The target was a lantibiotic dehydratase C-terminal domain-containing protein from Streptococcus: MWESFQIYTDNPKFFFDNLGNLISSNKNFKDSFFFTQYYDAYGYHIRFRFNKHKKIFYNWINDNKFTYLKSIYDPDVIRYGDNNVQYEFFSMKTCYFIVSNNILSNLESRLSYAFELIILLVESFNVNNKQFFAKYIKFWGDSFKYINTNLKDIEYTNVTKNVMTKSHYVEICNLISDMDIENKEKMCFYFIHLTLNRLCFNIRDEITIINAVKNLEV

The starting design was a 93-residue minibinder: GPEERFDQILQMIMDAKIDMEEMEELIREISPYLKRMYELIQELEEAPDSDSERREELIEEIEEVYEEIIEFLREFIREHHGRHGGGEFSDSQ

Folding the sequences together gives this model.
């Protein structure tokens, strides 16, 4: 059902701008694709997955001459359990919004969306904010502090520009309210991590962002 | 560059079909190796470009530490995979 492509690129901005152009012409692409970004022995790549419009996405990938490897999408049932469908819809709705609203065009919009979504997720999953953020930061600990970050001296008050629309907010809220979740903190952690990955933040950036949100909530 | 090794290690951890508590344990266990690899990378950055013998030694040591981390990850995931069933790695993200 799902097609999965590992798109290897030195210019992820070109990939995401081009994807934005493809999907901006009509809303038929909503709920049709999602992505993450990672590294392997061949380098940085975007894991691009789609379940609809396969001929269109196939022709688009080839017409733009993106370098790729085909892969198999294997859902992580250990991580998401019975909520794997909700994970896929969360991924599709957030990826569509991020691309279609040019959220990746600058750091300010990336941070604004991250802050808004983190707050939305913590509220929707109904987790204890103070305890949750402390556990989040502790999970990564000092083990990955060696990764460099470009996020120095974040001032949350200078970043909050409300990029999320009401309709996007409501669709995420409704999606989460329909989930039957055994461990709300674990699911909230995974959804935040994936969103920050989709916003092109590394783990060091992620810790910095969570600290900034934590300080606002105090 | 050598910093990409950290991103590759992170990817393997996040792709592993292990639960969050197992992920936390794995991260703790490789932390000393991550520290050692970082120290070697810092030594390489400080080594003069003209000292090619020293730089080659450091590159070789970095690769050895990386290989040790990868071997540990594979063994840890293999041991814990049997507890959950299914494949050892996934690209589910």
């Amino acid at each position: 059902m799902w097609e999965s492509f590992q798109i290897y690129t030195d210019n992820p901005k070109f990939f995401f701008d081009n994807l934005g152009n493809l999907i901006s012409s009509n809303k038929n692409f909503k709920d049709s694709f999602f992505f993450t970004q990672y590294y392997d022995a061949y380098g940085y790549h975007i894991r691009f997955r789609f379940n609809k419009h396969k001929k269109i996405f196939y022709n688009w990938i080839n017409d733009n001459k993106f370098t790729y490897l085909k892969s198999i999408y294997d859902p992580d049932v250990i991580r998401y359990g019975d909520n794997n469908v909700q994970y896929e819809f969360f991924s599709m709705k957030t990826c569509y919004f991020i691309v279609s609203n040019n959220i990746l065009s600058n750091l300010e919009s990336r941070l604004s969306y991250a802050f808004e979504l983190i707050i939305l997720l913590v509220e929707s999953f109904n987790v204890n904010n103070k305890q949750f953020f402390a556990k989040y930061i502790k999970f990564w600990g000092d083990s990955f502090k060696y990764i460099n970050t470009n996020l120095k001296d974040i001032e949350y008050t200078n970043v909050t520009k409300n990029v999320m629309t009401k309709s996007h907010y409501v669709e995420i809220c409704n999606l989460i309210s329909d989930m039957d979740i055994e461990n709300k903190e674990k699911m909230c952690f995974y959804f935040i991590h994936l969103t920050l990955n989709r916003l092109c933040f590394n783990i060091r950036d992620e810790i910095t962002i969570i600290n900034a949100v934590k300080n606002l909530e105090v | 560059g050598p910093e990409e090794r950290f991103d590759q290690i992170l990817q393997m951890i996040m792709d592993a079909k292990i639960d969050m508590e197992e992920m936390e344990e794995l991260i703790r266990e490789i932390s000393p190796y991550l520290k050692r690899m970082y120290e070697l990378i810092q030594e390489l950055e400080e080594a003069p470009d003209s000292d090619s013998e020293r730089r080659e030694e450091l590159i070789e040591e970095i690769e050895e530490v990386y290989e040790e981390i990868i071997e540990f990850l594979r063994e840890f995931i293999r041991e814990h995979h049997g507890r959950h069933g299914g494949g050892e790695f996934s690209d589910s993200q």

The site combined an aromatic helical surface (target Phe139, Trp140, Phe144, Tyr146) with strands carrying Tyr38, Tyr39, Arg47 and Arg49. The binder's first helix reached both regions, its second lay along the aromatic surface, and its C-terminal tail met the strands and a nearby loop.

All structures and outcomes were computed with a predictive model, not measured. Each variant was compared with the incumbent, the best design up to that point.

## Variant 1: positions 15 and 24

With p.Asp15Glu and p.Glu24Tyr, predicted binding was reduced. In the first helix, binder Asp15 had formed a salt bridge with target Arg47; the longer glutamate lay against target Tyr38 instead. Position 24, in the second helix, kept its contact with target Phe139. Retaining a charge did not preserve its pairing, which may explain the decline.

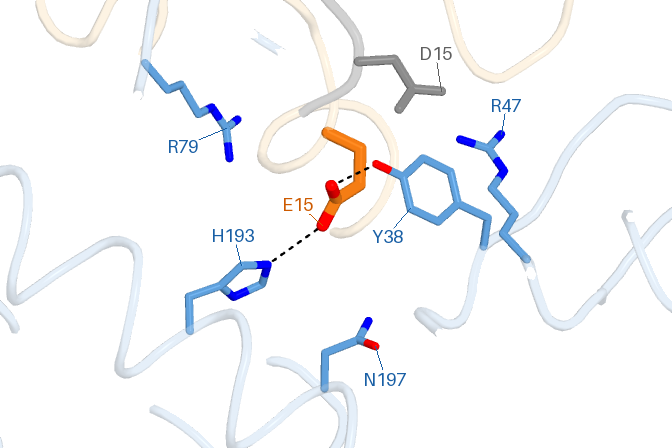
p.Asp15Glu near target Tyr38, Arg47 and Arg79, with the old side chain gray, the new one orange and target residues blue. Each close-up shows one of several predicted models, with close polar atoms joined by dashes; the discussion ignores those that don't recur across predictions.

## Variant 2: positions 7 and 20

Predicted affinity fell with p.Asp7Glu and p.Met20Val. Binder Glu7, in the first helix, added a salt bridge to target Arg204. Val20, in the second, retained methionine's contacts with target Phe139, Lys186 and Phe189 and added Tyr190. These gains did not explain the result, although the binder's tail lost hydrogen bonds.

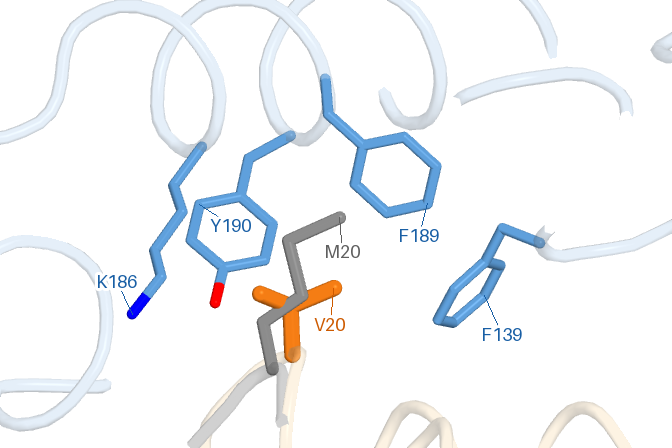
p.Met20Val with target Phe139, Lys186, Phe189 and Tyr190.

## Variant 3: positions 13 and 38

Combining p.Ile13Tyr and p.Tyr38Met sharply reduced predicted binding. Binder Ile13, in the first helix, had only grazed target Phe144, while binder Tyr38, in the second, had rested on target Tyr146. The variant could not be placed reliably, leaving the cause unknown.

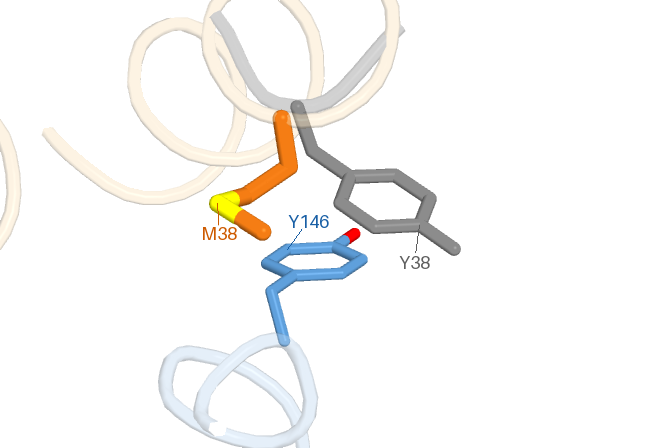
p.Tyr38Met beside target Tyr146, with the variant laid onto the earlier design's pose.

## Variant 4: positions 7 and 16

The pair p.Asp7Ile and p.Ala16Arg was predicted to destabilize the complex. Binder Ile7 kept target Tyr39 and reached Asn202, and Arg16, in the loop after the first helix, gained a backbone hydrogen bond to target Arg79. However, binder Leu10 and Leu34 both left target Phe144, and that lost hydrophobic packing may have outweighed the gains.

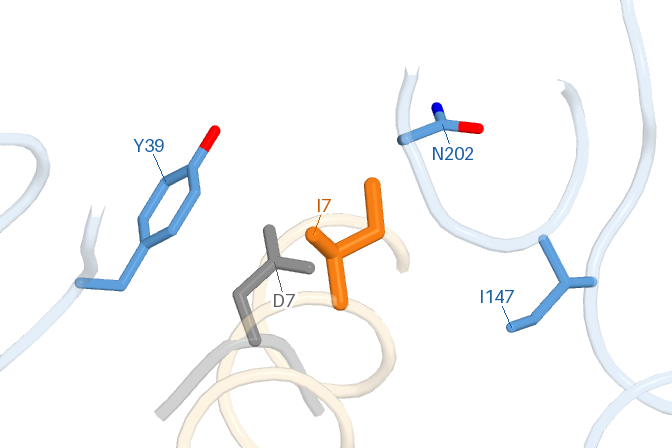
p.Asp7Ile with target Tyr39, Ile147 and Asn202.

## Variant 5: positions 10 and 92

After p.Leu10Ile and p.Ser92Phe, predicted binding was essentially unchanged. In a shifted pose, the first helix's Ile10 kept target Phe144 and Ile203 but lost Trp140. In the tail, Phe92 gave up serine's contacts with target Pro75, Asp76 and Tyr87, suggesting that these were dispensable.

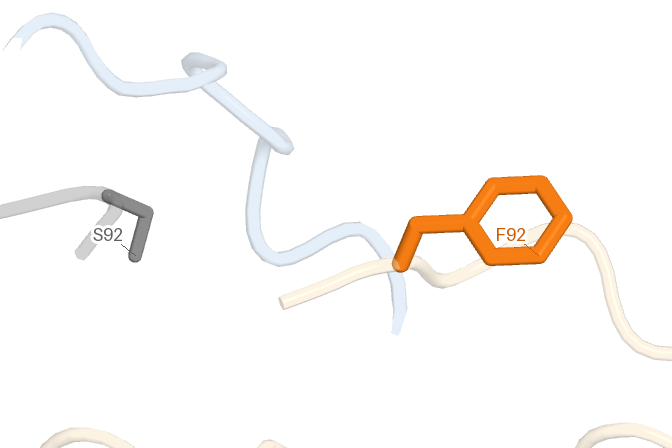
p.Ser92Phe, with the old binder laid onto the new pose and no target residue close enough to draw.

## Variant 6: positions 11 and 91

Introducing p.Gln11Val and p.Asp91Pro lowered predicted affinity. Binder Val11, in the first helix, touched target Tyr38 as glutamine had. The tail's Asp91 had held target Arg49 through a salt bridge and a backbone hydrogen bond. Proline, lacking both charge and a backbone NH, made no lasting contact, a plausible source of the decline.

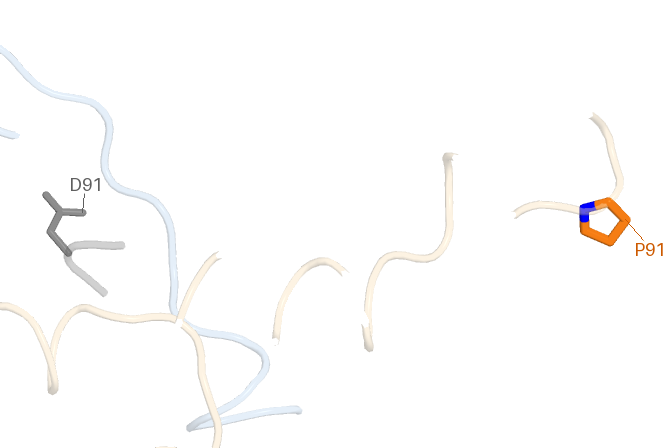
p.Asp91Pro, with the old binder laid onto the new pose and no target residue near enough to show.

## Variant 7: positions 14 and 93

Predicted binding was reduced by p.Met14Ser with p.Gln93Asp. Binder Ser14, in the first helix, retained methionine's partners, target Arg79, Trp140 and His193, and added a hydrogen bond to His193. Terminal Gln93 had hydrogen-bonded to target Thr36, Tyr38 and Arg49, whereas the shorter aspartate only skimmed the surface. Either that loss or serine's smaller hydrophobic surface could have mattered.

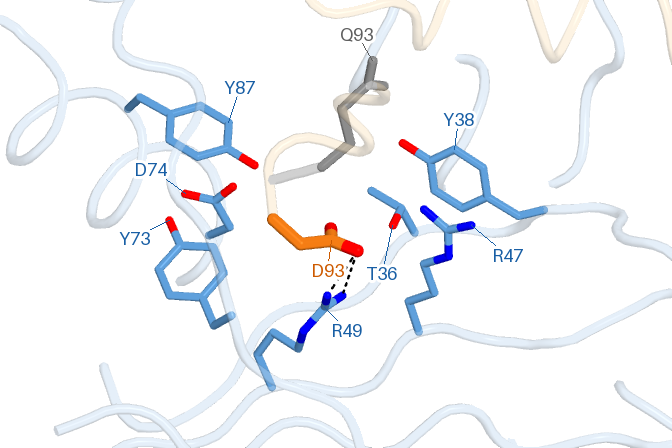
p.Gln93Asp with target Thr36, Tyr38, Arg49 and Tyr73.

## Variant 8: positions 6 and 10

The substitutions p.Phe6Trp and p.Leu10Phe left predicted affinity about level. Binder Trp6, in the first helix, stayed on target Ile147. Phe10 kept leucine's partners, target Trp140, Phe144 and Ile203, and also reached Ile147. This hydrophobic patch apparently accepted larger rings without rewarding them.

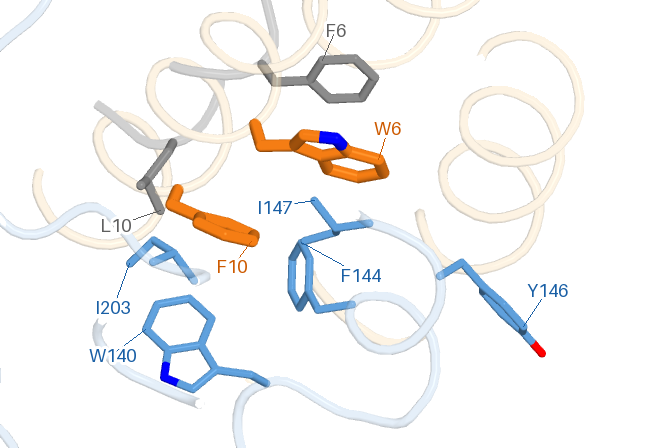
p.Leu10Phe and p.Phe6Trp with target Trp140, Phe144, Ile147 and Ile203.

## Variant 9: positions 6 and 20

Pairing p.Phe6Trp with p.Met20Leu made no clear difference to predicted binding. Binder Trp6 now touched target Tyr146 as well as Ile147, and Leu20 added target Tyr190 to methionine's contacts. The tail lost hydrogen bonds much as in variant 2, so that loss alone was a poor explanation for the earlier decline.

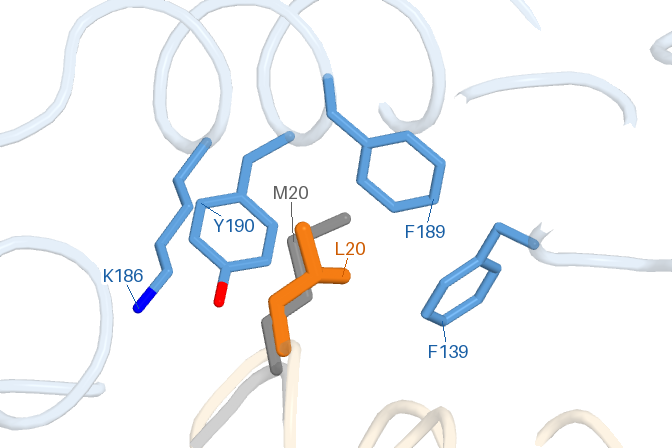
p.Met20Leu with target Phe139, Lys186, Phe189 and Tyr190.

## Variant 10: positions 6 and 20

For p.Phe6Tyr with p.Met20Phe, predicted affinity held steady. Binder Tyr6 merely brushed target Ile147, where phenylalanine had packed, while Phe20 kept methionine's partners and added target Tyr190. The aromatic surroundings of position 20 seemed to tolerate different hydrophobic shapes.

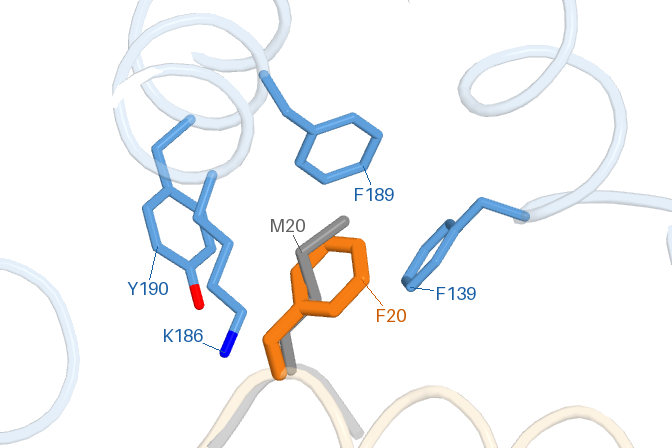
p.Met20Phe with target Phe139, Lys186, Phe189 and Tyr190.

## Variant 11: positions 15 and 92

With p.Asp15Trp and p.Ser92His, predicted affinity fell steeply. No dependable binding arrangement emerged. Tryptophan removed the charge that had paired with target Arg47 and added considerable bulk. Because binder position 92 had tolerated a ring in variant 5, Trp15 was the likelier cause, though it was not isolated.

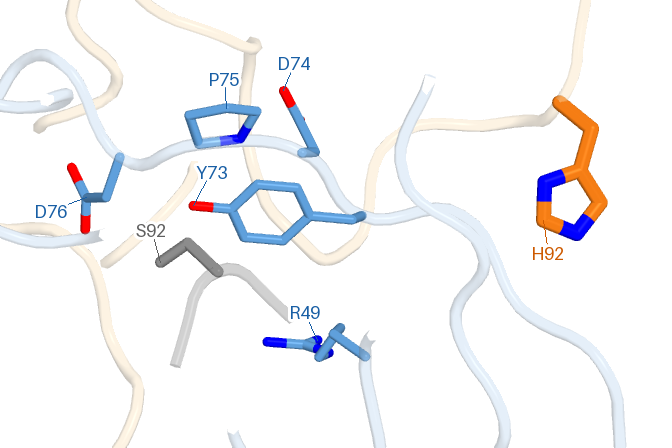
p.Ser92His near target Asp74, Pro75 and Asp76, with the variant laid onto the earlier design's pose.

## Variant 12: positions 10 and 93

Together, p.Leu10Arg and p.Gln93Ile were predicted to destabilize the complex. Binder Arg10 gained a hydrogen bond to target His193 and a salt bridge to Glu206, but left Phe144. Ile93 lost glutamine's hydrogen bonds. Placing a charge in a hydrophobic patch and loosening the tail were both plausible costs.

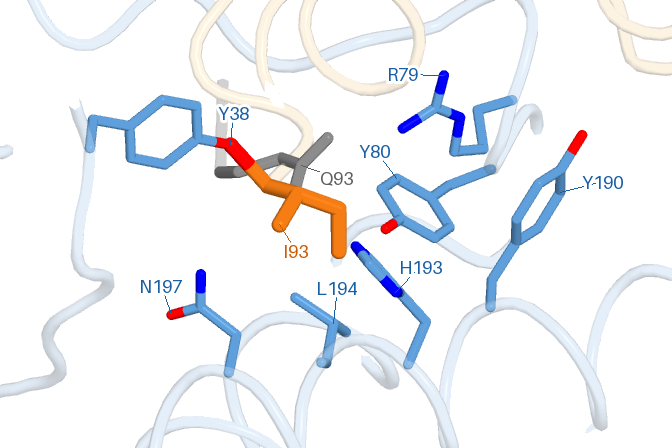
p.Gln93Ile with target Tyr38, Arg79, His193 and Leu194.

## Variant 13: positions 6 and 15

With p.Phe6Ile and p.Asp15Gln, predicted binding was improved. Binder Ile6 lost phenylalanine's contact with target Ile147. Gln15 exchanged the Arg47 salt bridge for packing against target Tyr38 and Tyr39 and a hydrogen bond to the Tyr39 backbone. Its amide could donate a hydrogen bond, unlike the carboxylate of Glu15 in variant 1, which may have suited this strand. Binder Asp7 also gained a hydrogen bond to target Asn202. Both substitutions were carried forward in the new incumbent.

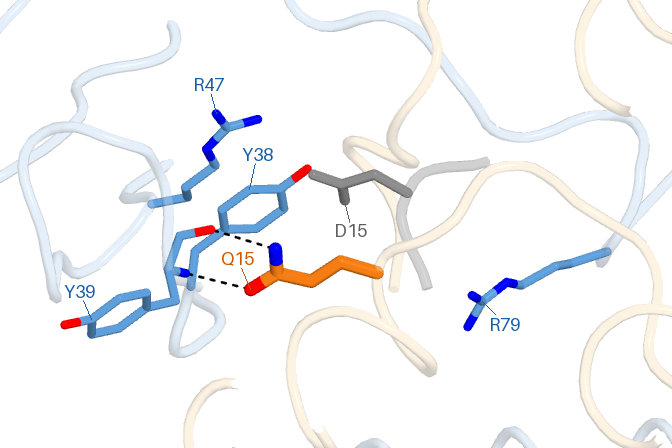
p.Asp15Gln with target Tyr38, Tyr39, Arg47 and Arg79.

## Variant 14: positions 8 and 89

Adding p.Gln8Asn and p.Phe89Ser reduced predicted binding. Binder Asn8, in the first helix, still touched target Tyr39, while position 89 in the tail lost its faint contact with target Tyr38. Neighboring Ser90 lost hydrogen bonds to target Tyr38 and Asp76, so the cost may have been indirect.

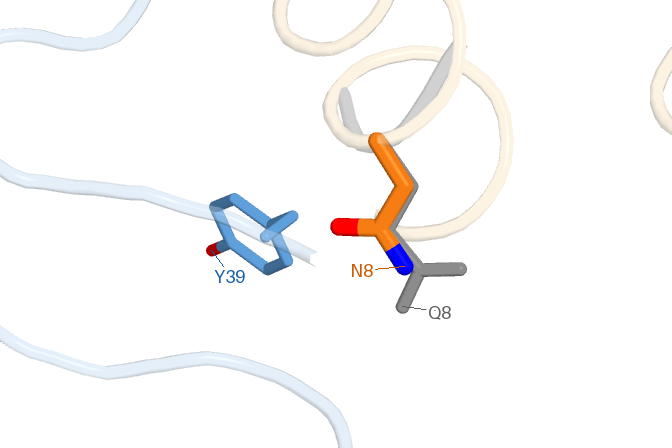
p.Gln8Asn beside target Tyr39.

## Variant 15: positions 10 and 31

Predicted affinity fell with p.Leu10Val and p.Ser31His. The smaller binder Val10 kept leucine's partners. His31, in the second helix, touched target Asp142 and hydrogen-bonded to Ser143, which serine had only grazed. Binder Asp7, however, lost its bonds to target Asn202 and Arg204. The contacts did not single out a cause.

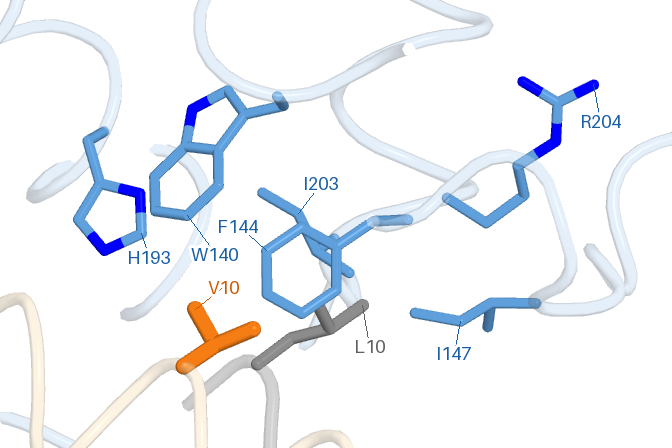
p.Leu10Val with target Trp140, Phe144 and Ile203.

## Variant 16: positions 17 and 38

The pair p.Lys17His and p.Tyr38His was predicted to stabilize the complex. In the loop between the first two helices, binder His17 replaced lysine's salt bridge to target Asp74 with packing against Asp74 and Asp76. Binder His38 kept a ring against target Tyr146 but left Ile147. The pose shifted, bringing binder Ile6 onto target Tyr146 and Ile147. That repacking may have helped, although binder Asp7 again lost its bonds to target Asn202 and Arg204. Both substitutions were kept.

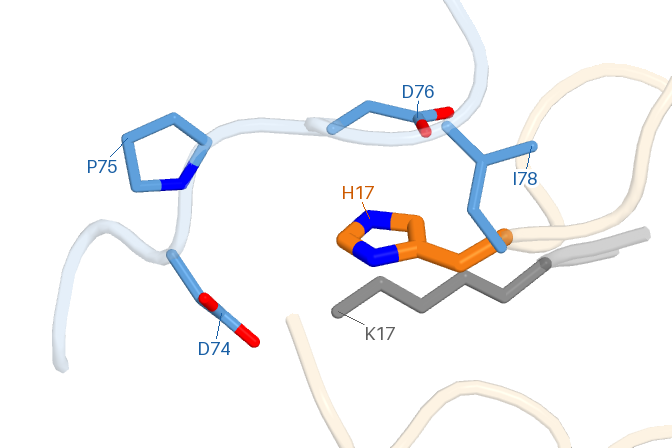
p.Lys17His with target Asp74, Pro75, Asp76 and Ile78.

## The resulting design

The best design carried p.Phe6Ile, p.Asp15Gln, p.Lys17His and p.Tyr38His: GPEERIDQILQMIMQAHIDMEEMEELIREISPYLKRMHELIQELEEAPDSDSERREELIEEIEEVYEEIIEFLREFIREHHGRHGGGEFSDSQ

Its interface was confidently modelled, and its predicted binding was far better than that of the starting design.

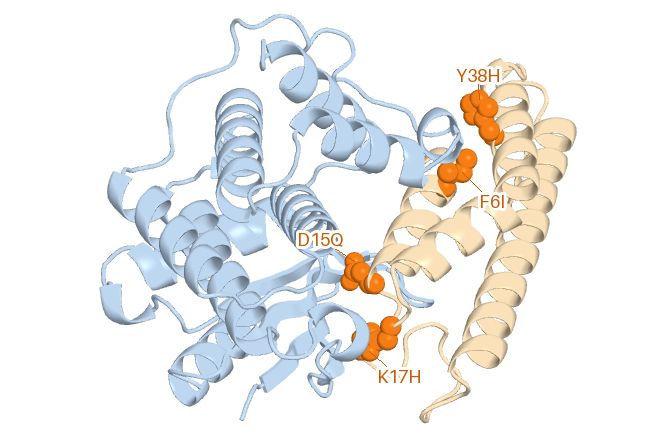
The whole final complex, with the target pale blue, the binder pale orange and side chains that differ from the start as orange spheres.

## What the predictions favored

Because substitutions came in pairs, single-position preferences remained inferences. The predictions favored a hydrophobic core, with binder Leu10, Met14, Met20 and Ile27 covering target Phe139, Trp140, Phe189 and Ile203. Extra bulk at positions 6, 10 or 20 brought no clear gain.

Around that core, they favored a neutral amide at binder position 15 against the target's Gln37–Tyr39 strand, histidine at 17 beside target Asp74 and Asp76, and Ile6 and His38 against target Tyr146. Binder Asp7 was best left in place, since both replacements accompanied weaker predicted binding.

Choices to avoid, each seen only in a pair, included arginine or valine at binder position 10, valine at 20, glutamate or tryptophan at 15, and especially Tyr13 with Met38. Replacing Asp91 or Gln93 was also unfavorable early on, although the tail was absent from the final contacts. Overall, the predictions favored close packing and well-placed hydrogen bonds, while an added salt bridge was no guarantee of improvement.